# A minibinder against a Sphingomonas peptidase A2 domain-containing protein

The target was a peptidase A2 domain-containing protein from Sphingomonas, possibly a single domain of it, and the binder was an 84-residue minibinder.

Target sequence: MPLIEWSHNRQRLVLPIVVMAPLRAANPNLSMRTMGLIDTGPTGTGIRADVAEALELRAKGQRRVHTANGMMMAAEYLVRIGFVCGDYRDPDFVADRHQPYVLDKQYTGFALQKGVRLPLLIGMDILGEADLSLYRDGDARLHLY

Starting design: MSLAEKIIKKAIELLKKNGKDKELIEELEKAAEKGDAKVQIDLFGDKLTIYVFFKYEGKKKELKVAIYSDGEPTMSNIQKLLEN

Predicted starting complex, target first:
């Protein structure tokens, strides 16, 4: 069952995320596991440039973004996204022993601006296809389909 | 040559330089030749860890071989991960 349970404790929603190149890319055997911000604000998923470079992703396009210095171009990359499902509150859970649940779709991620602390931003393009629950006792659930 | 291939070749070079685990090196070389070796990069904060996974042909086993910290593999780190 593709379910993730963790404690948010009124902090930023951060989970380990696995990012992989597209199946037909030059590096299908290369993946990166890092921390991603679960963010319902943006409509798209963001990828810091060092992640894209480490995976040797080829830009499939660009999009314009508004910055304090005017319009800037952000690269777009096709990626696969995976989550390590399980109950992170369980002391017996070892995320390293579980294969990621890889989402069926491939996503167009956009390059995050230089200087962002978290390498990945998981937006509504992904979250809108899931059930996200935040409980006042500090628990969180993400159910993937 | 892809980054995954460069990482695997570096791991093999360092294992050979240390003169240990000859059977392990041969199995990794076989897996790399077949395209059956996988590379995972863990990036948490400013810590970078690189793992190489491969299967043993004939009998399907998955072994972890980590190239620990700062991108430089060591025999101790690789041997430790193989014990898992």
């Amino acid at each position: 069952m593709p379910l993730i349970e963790w404690s948010h404790n009124r902090q930023r929603l951060v989970l380990p995320i696995v990012v992989m190149a597209p199946l037909r890319a030059a590096n299908p055997n290369l993946s990166m596991r890092t921390m991603g911000l679960i963010d319902t604000g943006p409509t798209g998923t963001g990828i810091r440039a060092d992640v894209a470079e480490a995976l040797e992703l080829r830009a499939k396009g660009q999009r314009r973004v508004h910055t304090a210095n005017g319009m800037m171009m952000a690269a777009e990359y096709l990626v696969r996204i995976g989550f390590v499902c399980g109950d992170y509150r369980d002391p017996d859970f070892v995320a390293d022993r579980h294969q990621p649940y890889v989402l069926d779709k491939q996503y167009t991620g956009f390059a995050l601006q230089k200087g962002v602390r978290l390498p990945l931003l998981i937006g509504m393009d992904i979250l809108g296809e899931a059930d996200l629950s935040l409980y006042r006792d500090g628990d969180a659930r993400l159910h993937l389909y | 040559m892809s980054l995954a291939e460069k990482i695997i070749k570096k791991a093999i070079e360092l294992l050979k330089k240390n003169g240990k685990d000859k059977e392990l090196i041969e199995e990794l070389e076989k897996a790399a030749e077949k395209g059956d070796a996988k590379v995972q990069i863990d990036l948490f904060g400013d810590k970078l860890t690189i793992y190489v996974f491969f299967k043993y042909e004939g009998k399907k086993k998955e072994l972890k071989v980590a190239i620990y910290s700062d991108g430089e593999p060591t025999m101790s780190n690789i041997q430790k991960l193989l014990e898992n």

All structures here were computed, and every statement about binding is a prediction from a modeled interface rather than a measurement.

The starting design laid its first strand alongside a target strand. Backbone hydrogen bonds joined binder V39 to target N29 and S31, binder I41 to target S31 and R33, and binder L43 to target R33 and T34. Binder L3, V39 and I41 gathered around target L30, while binder Q40, D42 and F44 lay against target R33. Near the N-terminus, binder S2 hydrogen-bonded to target N27.

Every mutation was in the binder. Each mutant was compared with the parent sequence, the best design up to that point, and its mutations were carried forward only where stated.

## D42Q/L43S

The first mutant changed two neighbors in the binder's first strand: D42, which formed a salt bridge with target R33, and L43, whose backbone bonded to target R33 and T34. With D42Q/L43S, the modeled complex seemed more loosely bound. S43 kept the backbone bonds, and binder Q40 gained a hydrogen bond to target R33, but Q42 only rested against the arginine. The missing charge pair was a plausible cause.

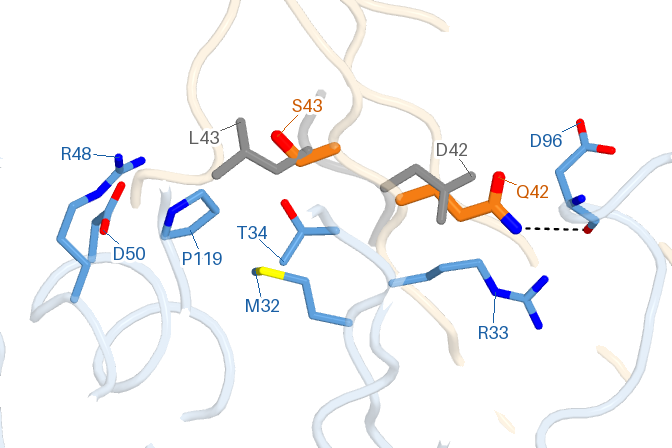
D42Q/L43S near target M32, R33, T34 and D96, with old side chains gray, new ones orange and target residues blue. In every panel, a dashed line is a polar contact in that particular model; a bond that most other predictions lack is treated as absent in the text.

## I41K

Binder I41, in the middle of the paired strand, lay against target L30 and M32. Following I41K, the binder was predicted to bind far less tightly. No reliable pose emerged, probably because a charged amine is costly to bury against leucine and methionine.

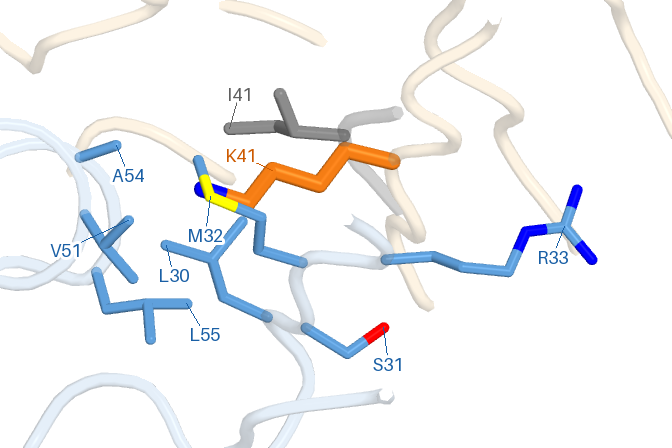
I41K overlaid on the parent pose, near target L30, S31, M32 and R33.

## L3I/A4W

In the binder's first helix, L3 contacted target L30 and E56, while A4 grazed target N27 and L30. For binding the target, L3I/A4W was predicted to be severely detrimental. The mutant could not be placed with confidence. Tryptophan may have been too bulky, or branched isoleucine may have fitted poorly; neither was tested alone.

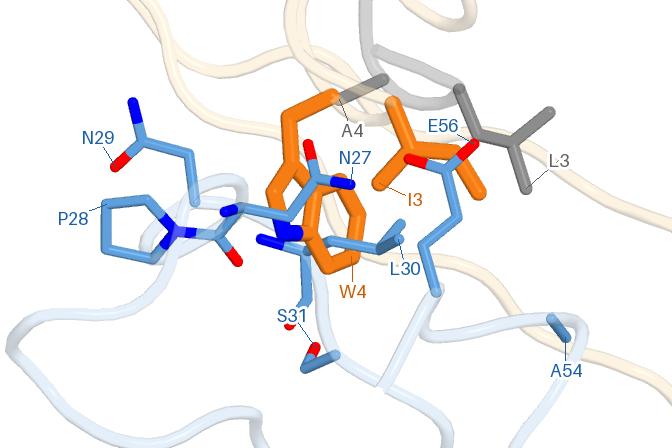
L3I/A4W overlaid on the parent pose, near target N27, L30 and E56.

## K64N

Binder K64, in the third strand, had no lasting contact with the target. Per the model, K64N probably left affinity about the same. The asparagine made no steady contact either, as expected away from the interface, and the parent sequence was retained.

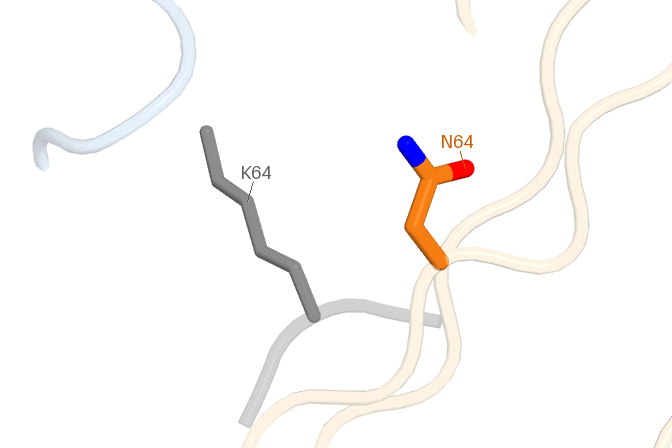
K64N with the parent binder overlaid on the mutant pose and no target residue near enough to draw.

## D42Q

This mutant changed only binder D42, the salt-bridge partner of target R33. With D42Q, the computed complex appeared more loosely bound. The neutral glutamine merely brushed target R33 and D96. This suggested that the charge pair mattered, and that D42Q could have accounted for the earlier D42Q/L43S result.

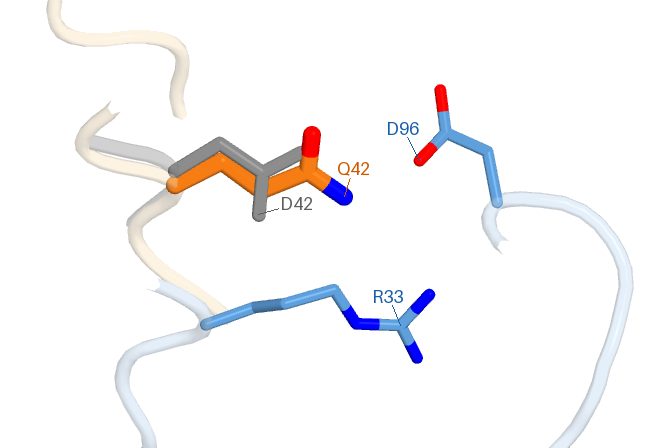
D42Q beside target R33 and D96.

## I41R/L43F

Binder I41 covered target L30 and M32, and binder L43 made backbone bonds to target R33 and T34. Following I41R/L43F, the binder was expected to hold the target far less tightly. No dependable arrangement was found. The resemblance to I41K pointed to a charge on the hydrophobic patch, although a contribution from phenylalanine could not be excluded.

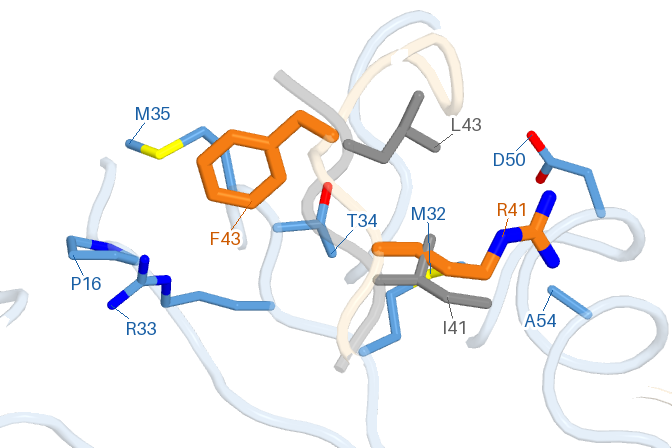
I41R/L43F overlaid on the parent pose, near target M32, R33, T34 and M35.

## S2P/L43K

Binder S2, in the loop before the first helix, hydrogen-bonded to target N27, while L43 held target R33 and T34 through its backbone. As far as predicted binding went, S2P/L43K was beneficial, and this mutant became the parent sequence.

P2 only skimmed target A26, N27 and E56, and K43 preserved the backbone bonds, so the new contacts did not explain the gain. Proline may have steadied the start of the helix, but neither mutation could be credited alone.

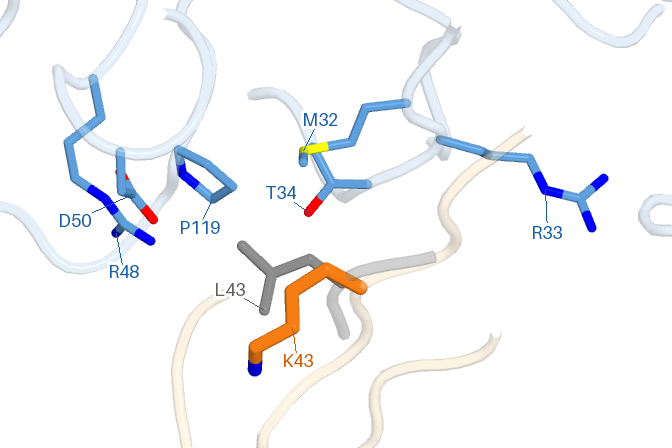
L43K near target M32, R33, T34, R48 and D50.

## V39L

Binder V39 paired with the backbone of target N29 and S31 and leaned on target L30. According to the model, V39L probably lowered affinity sharply. Leucine kept these contacts, but binder L3 and A4 lost the backbone hydrogen bonds they made to target N27 in the parent sequence. The larger side chain may have nudged the helix away from that target loop.

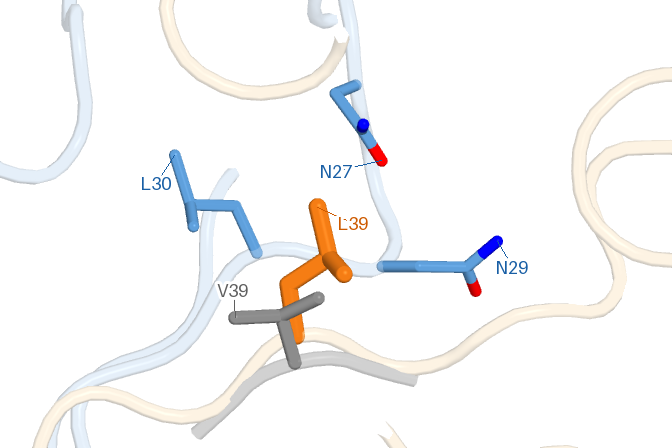
V39L beside target N27, N29 and L30.

## E23K/Q40E

Binder E23, in the second helix, had no stable target contact, whereas Q40 lay against target R33. With E23K/Q40E, the predicted complex seemed more loosely bound. E40 formed a salt bridge with target R33, but binder D42 lost its hold on that arginine, and binder F44 left target P16. The two acids may have competed, or the charge reversal at position 23 may have acted indirectly.

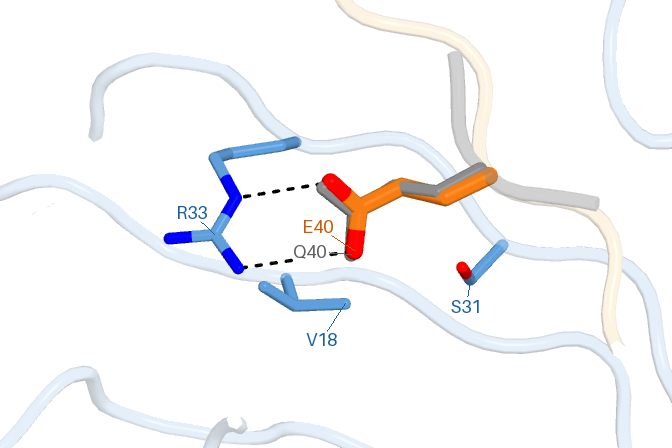
Q40E beside target V18, S31 and R33.

## D42Y/E72Y

Binder D42 formed a salt bridge with target R33, and binder E72, in a loop, formed another with target R48 while lying near the like-charged target D50. Following D42Y/E72Y, the binder was predicted to bind less tightly.

Y42 lay against target R33 and D96 and hydrogen-bonded to the latter's backbone, while Y72 made no steady contact. Binder Q40 gained hydrogen bonds to target S31 and R33, and binder F44 lost target P16. The new contacts apparently did not repay the lost charge pairs.

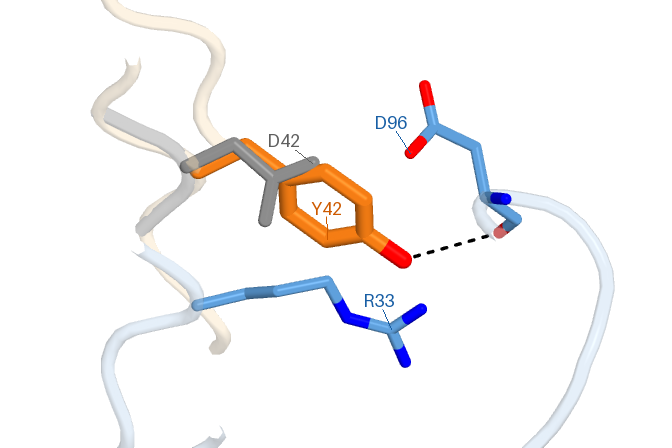
D42Y beside target R33 and D96.

## V39K

Binder V39 set its small hydrophobic side chain against target L30. For modeled binding, V39K was strongly detrimental. The complex had no trustworthy pose, and a long, charged side chain presumably suited this nonpolar contact poorly.

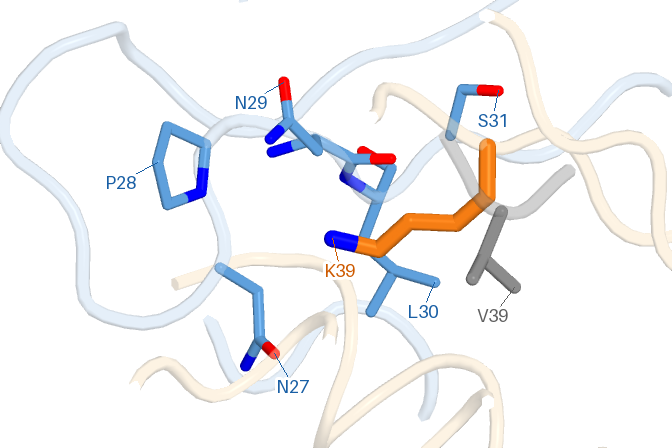
V39K overlaid on the parent pose, near target N27, N29, L30 and S31.

## F44R

Binder F44, at the end of the paired stretch, spread over target P16, R33, T34 and M35. Per the model, F44R probably reduced affinity greatly. R44 gained a salt bridge with target D96, but it lost target P16 and brought positive charge close to target R33, whose salt bridge with binder D42 disappeared. Repulsion and the loss of aromatic packing likely outweighed the new pair.

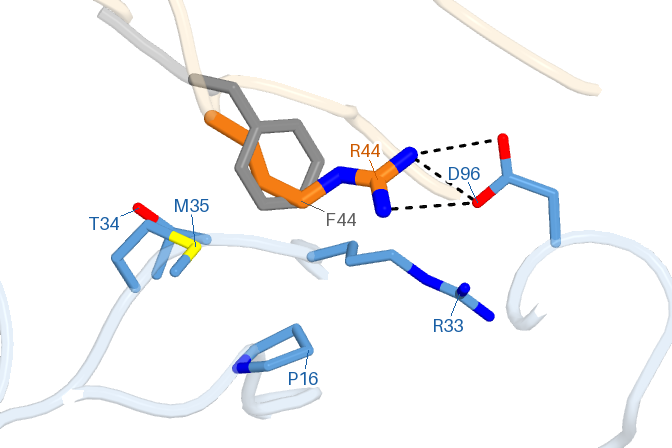
F44R among target P16, R33, T34, M35 and D96.

## P2Y

Binder P2 made only glancing contact with target A26, N27 and E56. With P2Y, the modeled complex looked more loosely bound. Tyrosine settled against target A26, but the backbone bonds from binder L3 and A4 to target N27 were lost. Proline's value may therefore have lain in shaping the nearby backbone.

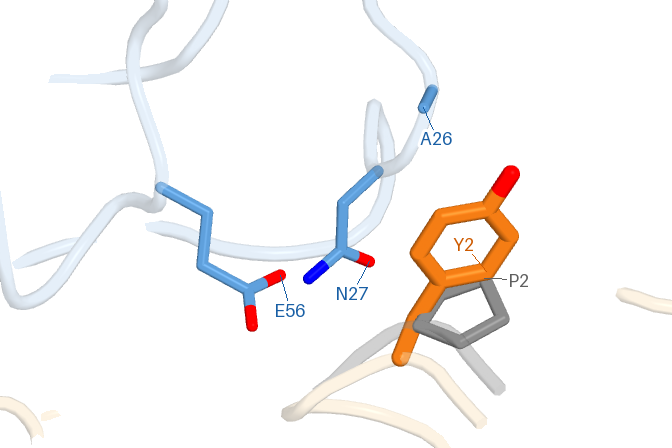
P2Y beside target A26, N27 and E56.

## P2T/K43N

Binder P2 sat lightly against target A26, N27 and E56, and K43 made backbone bonds to target R33 and T34. Following P2T/K43N, the binder was expected to bind less tightly. T2 touched and hydrogen-bonded to target N27, much as the original serine had, and N43 kept the backbone bonds. The contacts gave no clear cause, though losing proline's rigidity or lysine's charge could have contributed.

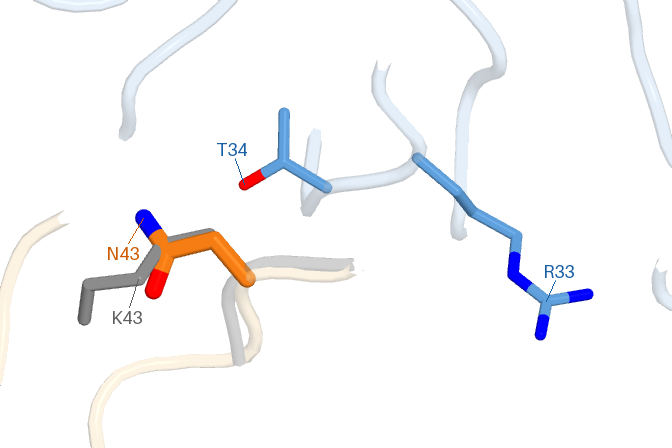
K43N beside target R33 and T34.

## Q40E

Binder Q40, which rested on target R33, was now mutated by itself. In terms of predicted binding, Q40E was beneficial, and it joined the parent sequence.

E40 took over the salt bridge to target R33 from binder D42, while binder G35 lost a backbone hydrogen bond to target N29. Extra negative charge beside the arginine may have helped. Because E23K/Q40E had come from the same parent, the comparison implicated E23K in that earlier loss, despite its lack of steady target contact.

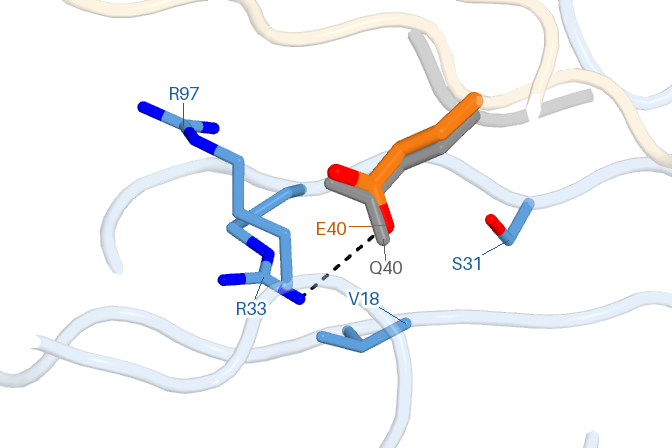
Q40E near target V18, S31, R33 and R97.

## E40Q/Y68F

This mutant returned binder E40, now paired with target R33, to glutamine and removed the hydroxyl of binder Y68, a third-strand residue without steady target contact. Per the model, E40Q/Y68F probably boosted affinity, and it became the parent sequence.

Q40 only grazed target S31 and R33, but binder D42 recovered its salt bridge. Binder G35 and A37 gained backbone bonds to target N29, and binder F53 lost contact with target R97. Since this mutant differed from the S2P/L43K parent only by Y68F, the net gain traced to that mutation. F68 made no steady target contact, so its effect was presumably indirect, perhaps through the binder's own packing.

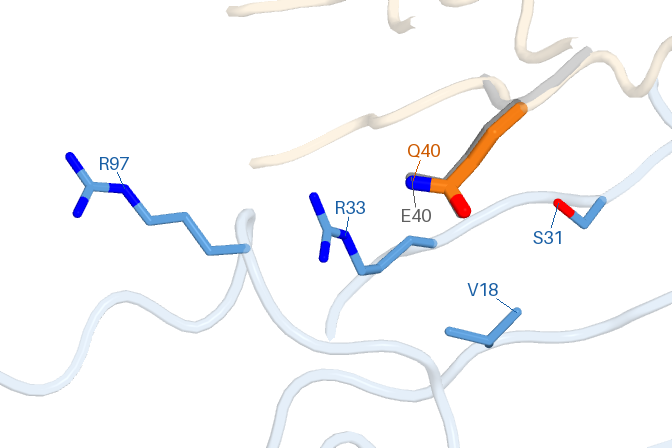
E40Q near target V18, S31, R33 and R97.

## V39I

Binder V39, which lay against target L30, was lengthened by one carbon. With V39I, the computed complex seemed much more loosely bound. Isoleucine kept the strand pairing and the contact with target L30, and added a backbone bond to target S31. Binder A4 and Q40 closed onto target N27 and R33 respectively, and binder K43 approached the like-charged target R48. These shifts hardly explained so large a loss, but together with V39L and V39K the result suggested little room for anything larger than valine.

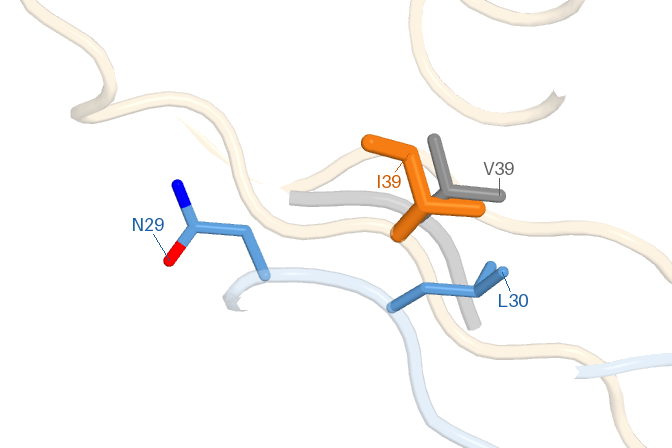
V39I beside target N29 and L30.

## The final design

The best design came from the E40Q/Y68F step and differed from the start by S2P/L43K/Y68F. It was predicted to bind far better than the starting design, with a confidently modeled interface.

Final sequence: MPLAEKIIKKAIELLKKNGKDKELIEELEKAAEKGDAKVQIDKFGDKLTIYVFFKYEGKKKELKVAIFSDGEPTMSNIQKLLEN

The original strand pairing remained. In the final model, binder P2 also rested on target A26, binder K43 on target M32, and binder M75, in the third helix, on target E53 and A54.

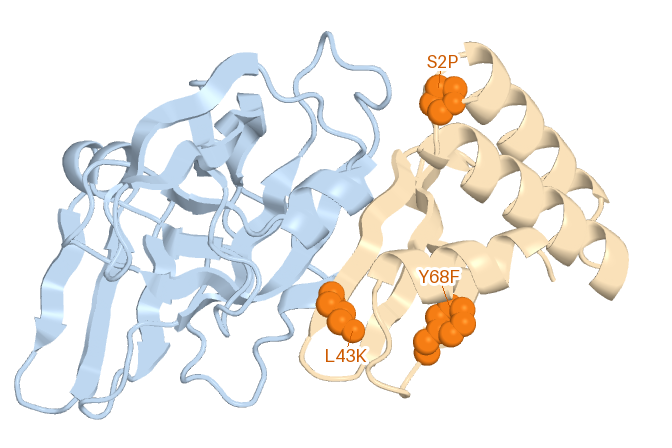
The whole final complex, with the target pale blue, the binder pale orange and the S2P/L43K/Y68F side chains as orange spheres.

## What the target wanted from a binder

The predictions favored a binder strand bonded along target N29 to T34, with closely fitted nonpolar side chains. That meant valine at binder position 39, isoleucine at 41 over target L30 and M32, and phenylalanine at 44 against target P16 and R33 to M35. They also favored an acid paired with target R33, supplied by binder D42 or alternatively E40. Proline at binder position 2, followed by leucine and alanine, suited the target loop around N27. Phenylalanine was preferred to tyrosine at binder position 68, while position 43 bonded mainly through its backbone and accepted lysine.

The predictions argued against positive charge at binder positions 39, 41 and 44, even modest enlargement of V39, and the L3I/A4W pair. Less strongly, they disfavored replacing binder P2, adding E23K, or leaving target R33 without an acidic partner.